Mutational analysis of a nanobody designed against a winged helix-turn-helix protein

The target was a DNA-binding winged helix-turn-helix protein from Sphingomonadales, with the sequence: MYYQPMLVRPVVSIAPFSLPIPAGDPGGKTIAFGEFLAIPAARSLTRRGEPIDIGGRAFDLLIALLRRRGTIVTKQEIMRQVWPSTVVDEGNLRFQMAALRKLLGNDRDMIKTVSGRGYVLIDDRRLLG

The starting nanobody, numbered sequentially and not by an antibody scheme, was: QVQLVESGGGLAQAGGSLRLSCAASGRTFDLLLMAWFRQPPGKEREFVAAGLWLAGKTYYADSVKGRFTISRDNAKNTVYLQMNSLKPEDTAVYYCAASSTVGSLREEYFQYWGQGTQVTVSS

Here is the predicted structure of the unmutated complex.
Amino acid sequence: MYYQPMLVRPVVSIAPFSLPIPAGDPGGKTIAFGEFLAIPAARSLTRRGEPIDIGGRAFDLLIALLRRRGTIVTKQEIMRQVWPSTVVDEGNLRFQMAALRKLLGNDRDMIKTVSGRGYVLIDDRRLLG
Amino acid sequence: QVQLVESGGGLAQAGGSLRLSCAASGRTFDLLLMAWFRQPPGKEREFVAAGLWLAGKTYYADSVKGRFTISRDNAKNTVYLQMNSLKPEDTAVYYCAASSTVGSLREEYFQYWGQGTQVTVSS
């Protein structure tokens, strides 16, 4: 005799597959978050259609977070993606993070620091549908 | 790797209160979103409440807004559902759920689930 949730089992009994989205997503699509639109192929960021000047490393940082939005991305994972061929320290990441947050203005709180772990980009407006 | 255990269910009278607890154990550092769902008799499981503590946000289904409160004990990895002004239609099996990803409040986006605790509200 089977009845819904317990007899079928909760849908997910495994940890989420927090599979990293590969750098250079082959979709080439735009990424919408908050009032922003990022276009990875064009390396452009706009807010409500207005261009935002953003440095190359800050843009790479943003894309690393967006491709794994809602998931904690460790400092090491970010550094490998943003500086794949360069040895850098966490000061370099903190500098680019500060620059990125400044560019986001009133939406800077979308990027949360998780002490001892890394960073997560949360667009909680997507939770509501 | 994460275990969720609900408690606090039972029988209540209409207009009464119950407090549900969900104790999380294991690798709880990665949990970003915790929620309560319920399954009324003969119906599909439905969202009740969620907490996104990193952002300081809580979310409620319209049917429980103002009557139910989700909260967390910072010291114990425990999430609560305070249920006030109970109605017979609140009768259901209540499930605690958690996710290490913040994507949606739909049940298929939650990775970890408790076994459920029965709440029965009599007229």
């Amino acid at each position: 005799m089977y009845y819904q949730p317990m007899l079928v089992r909760p849908v997910v009994s495994i940890a989420p597959f927090s599979l990293p989205i590969p750098a250079g997503d082959p979709g080439g699509k735009t990424i919408a978050f908050g009032e922003f639109l990022a276009i990875p192929a064009a390396r452009s960021l706009t807010r409500r259609g207005e261009p935002i000047d953003i440095g190359g490393r800050a843009f790479d940082l943003l894309i690393a977070l967006l491709r794994r939005r809602g998931t904690i991305v460790t400092k090491q994972e970010i550094m490998r993606q943003v500086w794949p061929s360069t040895v850098v320290d966490e000061g370099n990441l903190r500098f680019q993070m500060a620059a990125l947050r400044k560019l986001l203005g009133n939406d800077r709180d979308m990027i949360k620091t998780v002490s001892g772990r890394g960073y997560v980009l949360i667009d909680d407006r997507r939770l509501l549908g | 790797q994460v275990q969720l255990v609900e408690s606090g269910g039972g029988l209540a009278q209409a207009g009464g209160s119950l407090r549900l607890s969900c104790a999380a154990s294991g690798r709880t550092f990665d949990l970003l979103l915790m929620a309560w769902f319920r399954q009324p008799p003969g119906k599909e499981r439905e969202f009740v409440a969620a907490g996104l503590w990193l952002a300081g946000k809580t979310y409620y289904a319209d049917s429980v807004k103002g009557r139910f409160t989700i909260s967390r004990d910072n010291a114990k990895n425990t999430v609560y559902l305070q249920m006030n002004s109970l109605k017979p239609e609140d009768t259901a099996v209540y499930y605690c759920a958690a996710s290490s990803t913040v994507g949606s409040l739909r049940e298929e986006y939650f990775q970890y689930w408790g076994q459920g605790t029965q709440v029965t509200v009599s007229s």

All structures and outcomes were computed, with each verdict resting on the scoring of a predicted interface and none on an experiment.

The first trial put threonine in place of the binder's Leu32 and histidine in place of Ser104, and the variant came out behind in the prediction. The binder shifted, with Thr32 still against target Ile72 and His104 meeting target Gly129 where serine had grazed Leu127. A smaller, more polar residue may cover isoleucine less well, but neither mutation was isolated. The starting design remained the template.

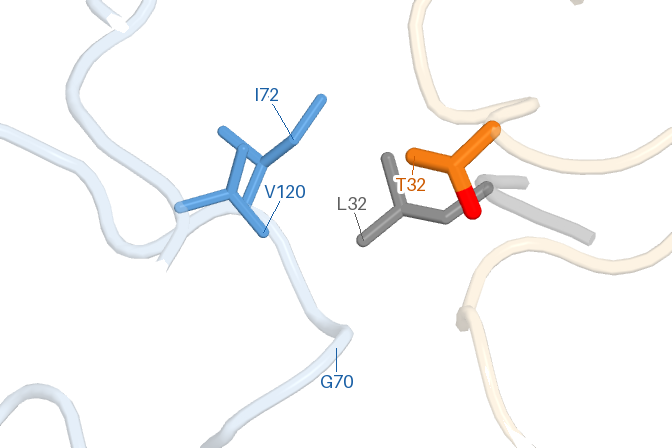
Threonine (orange, new) in place of Leu32 (gray, old), with target Gly70, Ile72 and Val120 (blue). Here and below, any dashes link polar atoms that lie close in one sampled model; some don't hold up in repeat predictions, and the text doesn't count them.

Asparagine in place of Leu54, alanine in place of Ser100, phenylalanine in place of Leu105 and leucine in place of Phe110 were together predicted to be severely damaging. The two original leucines had rested on target Lys112 and Leu127, respectively. Disturbing both contacts may have been costly, although the variant could not be placed reliably enough to tell.

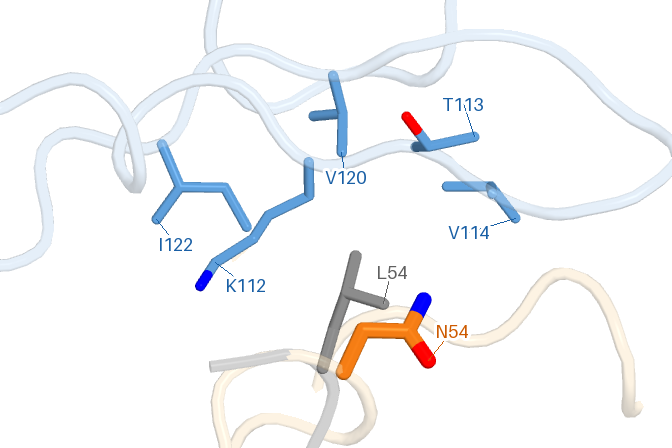
Asparagine in place of Leu54, overlaid on the template's pose near target Lys112, Val114 and Ile122.

The third trial combined glutamine in place of Lys57, histidine in place of Tyr59, leucine in place of Thr101 and isoleucine in place of Gln111, and was far inferior by the score. No dependable complex emerged. In the template, target Asp124 formed a salt bridge with Lys57 and a hydrogen bond with Tyr59, which also lay against target Leu127 and Leu128. Neutral glutamine and the shorter histidine probably could not reproduce this arrangement.

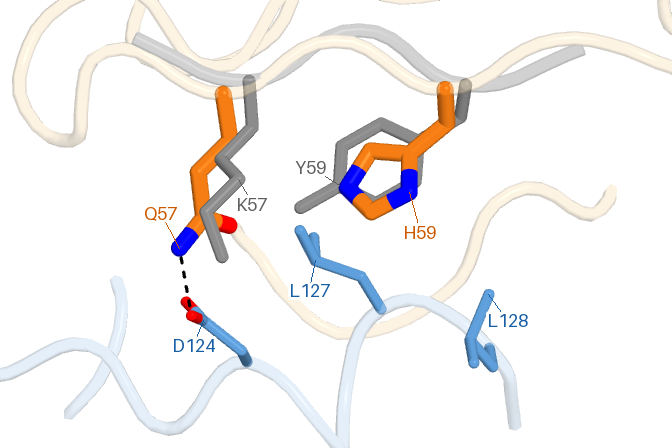
Histidine in place of Tyr59 and glutamine in place of Lys57, with target Asp124, Leu127 and Leu128.

Threonine in place of Leu32, now with isoleucine in place of Tyr112, was predicted to diminish binding greatly. The binder's position became uncertain. Leu32 had contacted target Ile72, whereas Tyr112 had no consistent target partner, so any effect of the latter mutation may have been indirect.

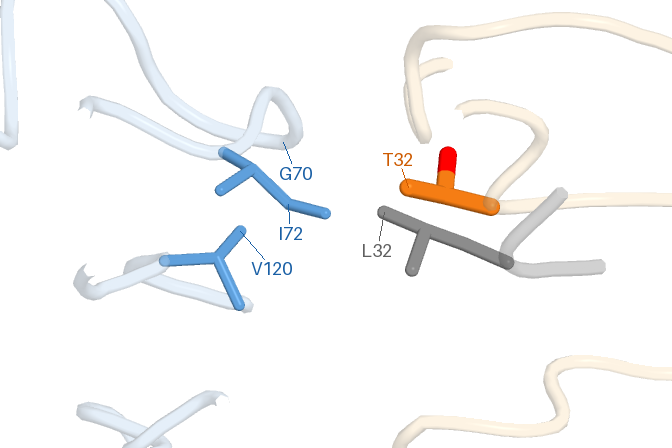
Threonine in place of Leu32, beside target Gly70, Ile72 and Val120.

Aspartate in place of Phe29, tried alone, was predicted to be tolerated, with no clear gain. The pose moved, but like the phenylalanine, the aspartate only brushed target Arg117, despite their opposite charges. The template was kept.

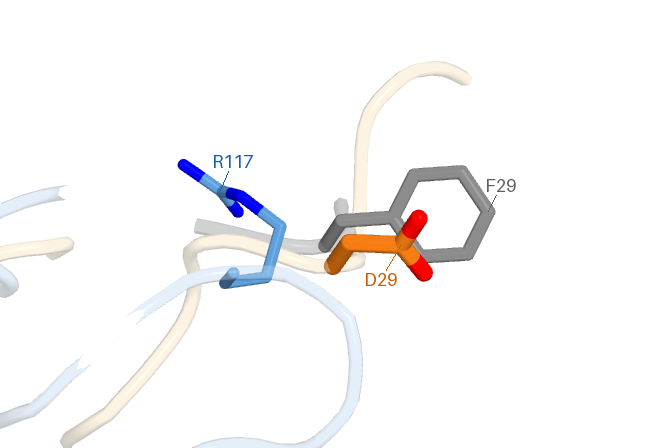
Aspartate in place of Phe29, with target Arg117.

With glutamine in place of Gly103, the design came out ahead in the prediction and became the template. Glycine had made glancing contact with target Arg126 and Leu127. In a shifted pose, glutamine formed a hydrogen bond to the backbone of target Arg69. Its amide, reaching a loop that glycine could not, plausibly explained the gain.

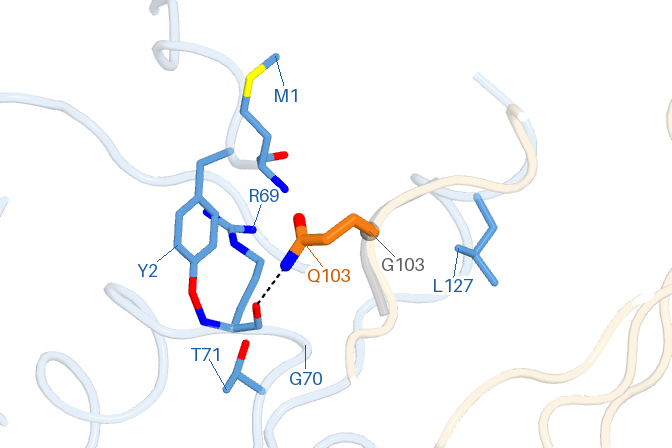
Glutamine in place of Gly103, near target Arg69, Gly70, Thr71 and Leu127.

Phenylalanine in place of Leu52 and glycine in place of Leu54 gave what was expected to be a weaker binder than the new template. Both leucines had rested on target Ile122. Phe52 kept that contact and added target Val120, while Gly54 lost it. The binder also shifted, so that Lys57 and Tyr59 released target Asp124 and Lys57 approached the like charge of target Lys112. A new hydrogen bond from Tyr59 to the backbone of target Leu127 apparently did not compensate.

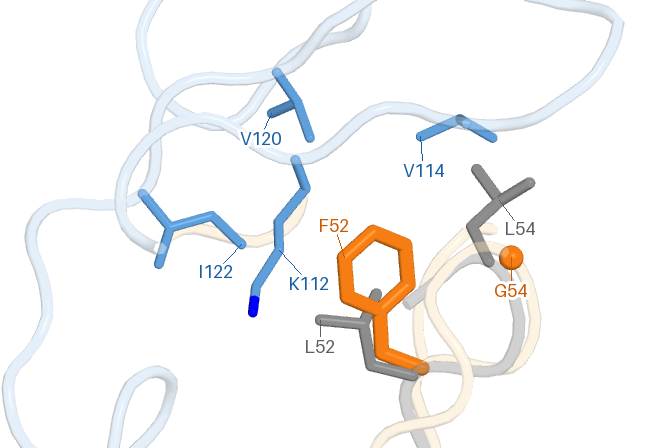
Phenylalanine in place of Leu52 and glycine in place of Leu54, with the template overlaid on the new pose near target Lys112, Val120 and Ile122.

Aspartate in place of Phe29, paired with glycine in place of Tyr109, was predicted to be advantageous, and both were carried forward. The contacts did not explain why. Phe29 had by now lain against target Arg117 and made a backbone hydrogen bond to it, yet neither new residue touched the target consistently. Elsewhere, Leu54 moved from target Ile122 to Lys112.

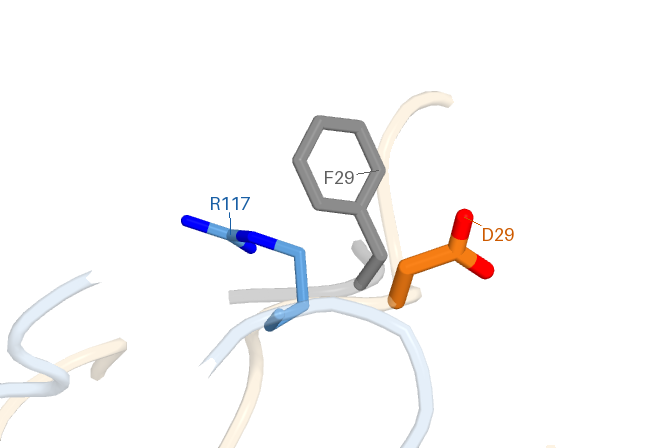
Aspartate in place of Phe29, shown with target Arg117.

The ninth trial, phenylalanine in place of Leu52 with tryptophan in place of Gln103, fell far behind in the prediction. Position 52 stayed on target Ile122, while tryptophan exchanged the hydrogen bond to target Arg69 for packing against target Ile21 and Arg126. The lost bond was a plausible cause, though the bulk of Phe52 could have contributed.

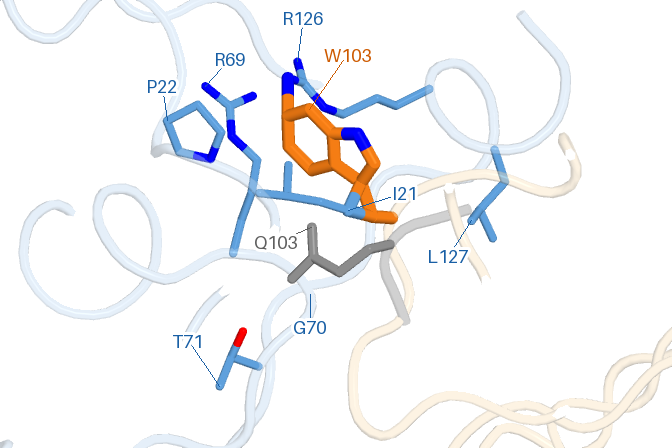
Tryptophan in place of Gln103, with target Ile21, Arg69 and Arg126.

Isoleucine in place of Leu32, valine in place of Leu52, proline in place of Ala55 and leucine in place of Tyr59 were expected to make a much weaker binder. No trustworthy pose was found. Leucine lacks the hydroxyl that Tyr59 could offer target Asp124, valine may have fallen short of target Ile122, and proline may have distorted the CDR2 loop.

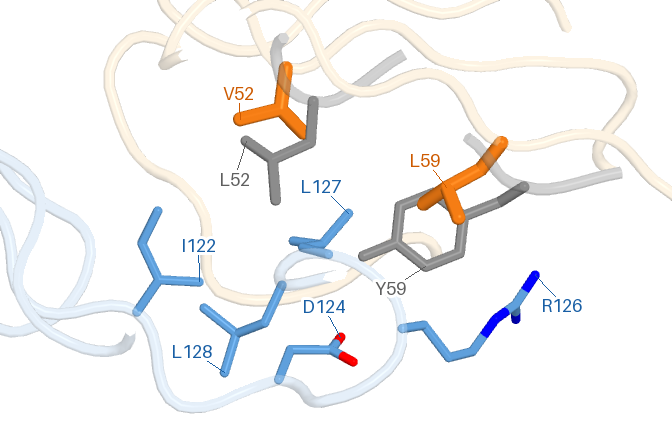
Leucine in place of Tyr59 and valine in place of Leu52, near target Ile122, Asp124, Leu127 and Leu128.

Next came glutamate in place of Ala55, valine in place of Tyr59, leucine in place of Val102 and glutamate in place of Ser104, a set predicted to be highly damaging. The variant's placement was unresolved. It lacked the tyrosine and altered Val102, which had paired backbone to backbone with target Gly70 while touching target Ile122 and Leu127. Either change might have loosened the interface, as might the added charges.

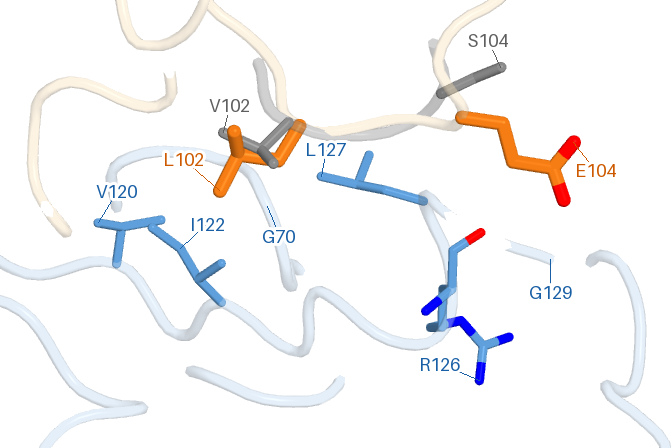
Leucine in place of Val102 and glutamate in place of Ser104, overlaid on the template's pose near target Gly70, Ile122 and Leu127.

Methionine in place of Thr101 with proline in place of Leu105 proved markedly inferior by the score. Met101 pressed more closely on target Thr71 and Pro105 still met target Leu127, but the pose changed and Gln103 lost its bond to target Arg69. Proline restricts the backbone and may have reshaped the CDR3 loop.

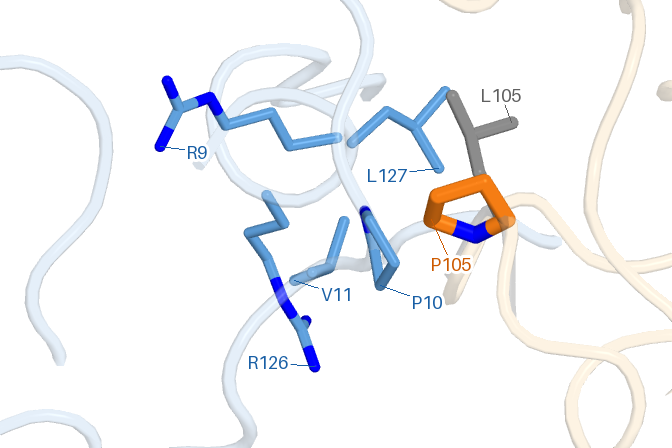
Proline in place of Leu105, with the template overlaid on the new pose near target Arg126 and Leu127.

The thirteenth trial introduced phenylalanine in place of Leu32, arginine in place of Lys57, serine in place of Thr101 and arginine in place of Gln103, and was predicted to diminish binding sharply. Arg57 preserved the salt bridge to target Asp124, and Phe32 reached target Val114 as well as Ile72. Arg103, however, only skimmed target Arg69. The missing hydrogen bond was again a suspect, although no mutation could be singled out.

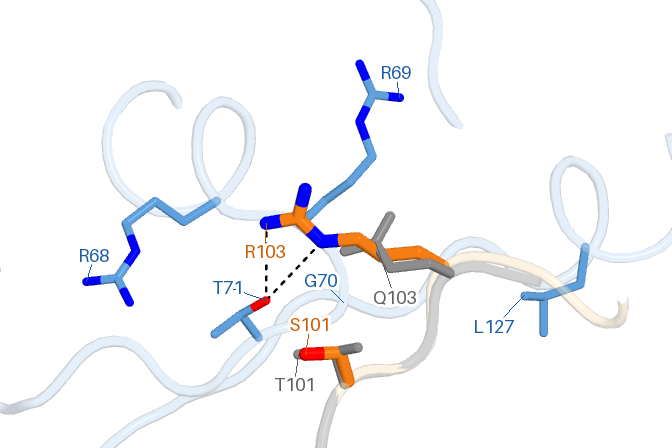
Arginine in place of Gln103 and serine in place of Thr101, beside target Arg69, Gly70 and Thr71.

Asparagine in place of Asp30 and glutamate in place of Ser100 came out about level in the prediction and were not adopted. The salt bridge from Asp30 to target Arg117 became a hydrogen bond, suggesting that a neutral polar group sufficed there. Position 100 remained in marginal contact with target Gly70.

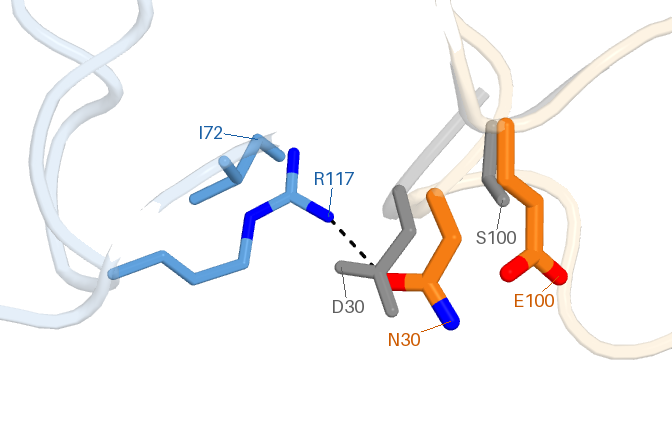
Asparagine in place of Asp30 and glutamate in place of Ser100, with target Ile72 and Arg117.

Asparagine in place of Asp30, methionine in place of Ala55, valine in place of Leu105 and tyrosine in place of Gly109 were together predicted to boost binding, and this variant became the template. Met55 reached target Ile122, where alanine had only grazed Lys112. Val105 kept the contact with target Leu127, added a hydrogen bond between their backbones, and met target Leu128. The binder's Leu33 and Phe47 also engaged these leucines, although Val102 left Leu127. Asn30 hydrogen-bonded to target Arg117, while Asp29 took over the salt bridge. Broader hydrophobic coverage probably helped, but the credit belonged to the whole set.

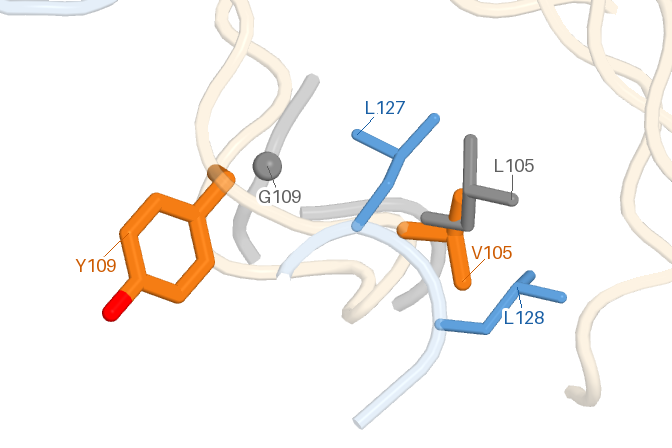
Valine in place of Leu105 and tyrosine in place of Gly109, with target Leu127 and Leu128.

Isoleucine in place of Leu32 with arginine in place of Thr101 came out far behind in the prediction. Leu32 had lain against target Ile72, and Thr101 had lightly touched target Gly70 and Thr71. With no credible pose for the variant, the contacts could not establish a cause.

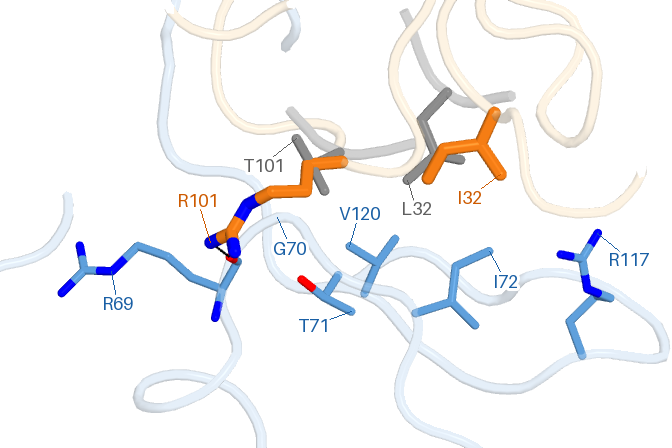
Arginine in place of Thr101 and isoleucine in place of Leu32, near target Gly70, Thr71 and Ile72.

On its own, isoleucine in place of Leu54 was roughly equal by the score, leaving the template unchanged. It stayed against target Lys112 but lacked the leucine's backbone hydrogen bond to that residue, which therefore seemed dispensable.

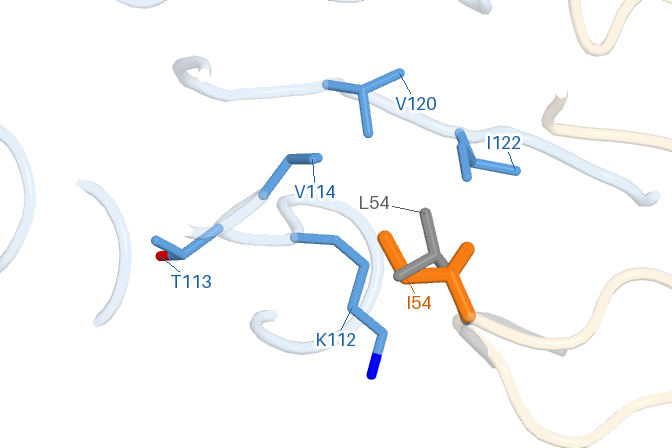
Isoleucine in place of Leu54, with target Lys112, Val114 and Ile122.

Isoleucine in place of both Leu32 and Leu54 was predicted to be tolerated, without advantage, and was not retained. Ile54 remained on target Lys112, and position 32 moved from target Ile72 to Val120. Gln103 lost its bond to target Arg69, perhaps offset by a new one between Thr101 and target Thr71. This tolerance of Ile32 pointed to Arg101 as the likelier problem in the sixteenth trial.

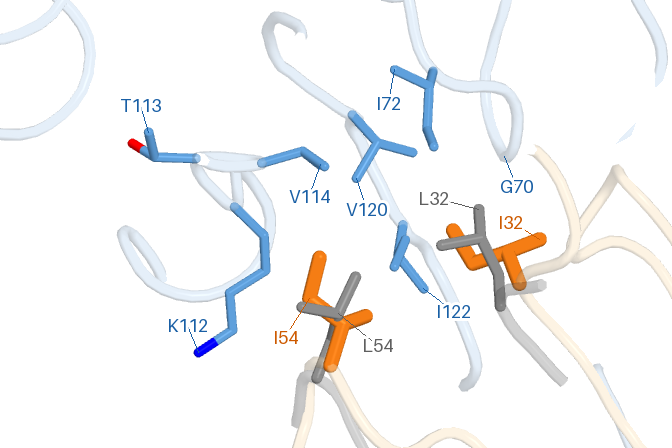
Isoleucine in place of Leu54 and Leu32, beside target Ile72, Lys112 and Val120.

The best design came from the fifteenth trial and was far superior to the start by the score, with a confidently modelled interface. It differed by Asp29, Asn30, Met55, Gln103 and Val105, Tyr109 having been restored: QVQLVESGGGLAQAGGSLRLSCAASGRTDNLLLMAWFRQPPGKEREFVAAGLWLMGKTYYADSVKGRFTISRDNAKNTVYLQMNSLKPEDTAVYYCAASSTVQSVREEYFQYWGQGTQVTVSS

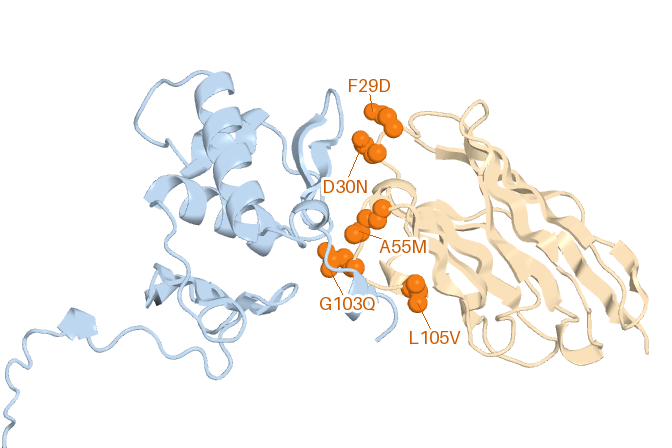
The final complex, with the target pale blue, the binder pale orange and side chains that differ from the start as orange spheres.

Overall, the predictions favored a hydrophobic surface supported by polar contacts. Nonpolar, non-aromatic binder residues covered target Ile72 (Leu32), Lys112 (Leu54) and Ile122 (Leu52, Met55 and Val102), while Leu33, Phe47, Tyr59 and Val105 gathered around target Leu127 and Leu128. The preferred polar partners were a positive charge at 57 and tyrosine at 59 for target Asp124, an acid and a hydrogen-bonding neighbor at 29 and 30 for target Arg117, and glutamine at 103 for the backbone of target Arg69, the only gain traced to a single mutation. Positions 102 and 105 added backbone bonds to target Gly70 and Leu127.

The predictions disfavored variants that replaced Tyr59 or Thr101, or that carried threonine at 32, phenylalanine at 52, glycine or asparagine at 54, tryptophan or arginine at 103, or proline or phenylalanine at 105. Each was tested only alongside other mutations, so these cautions applied more firmly to the combinations than to any one residue.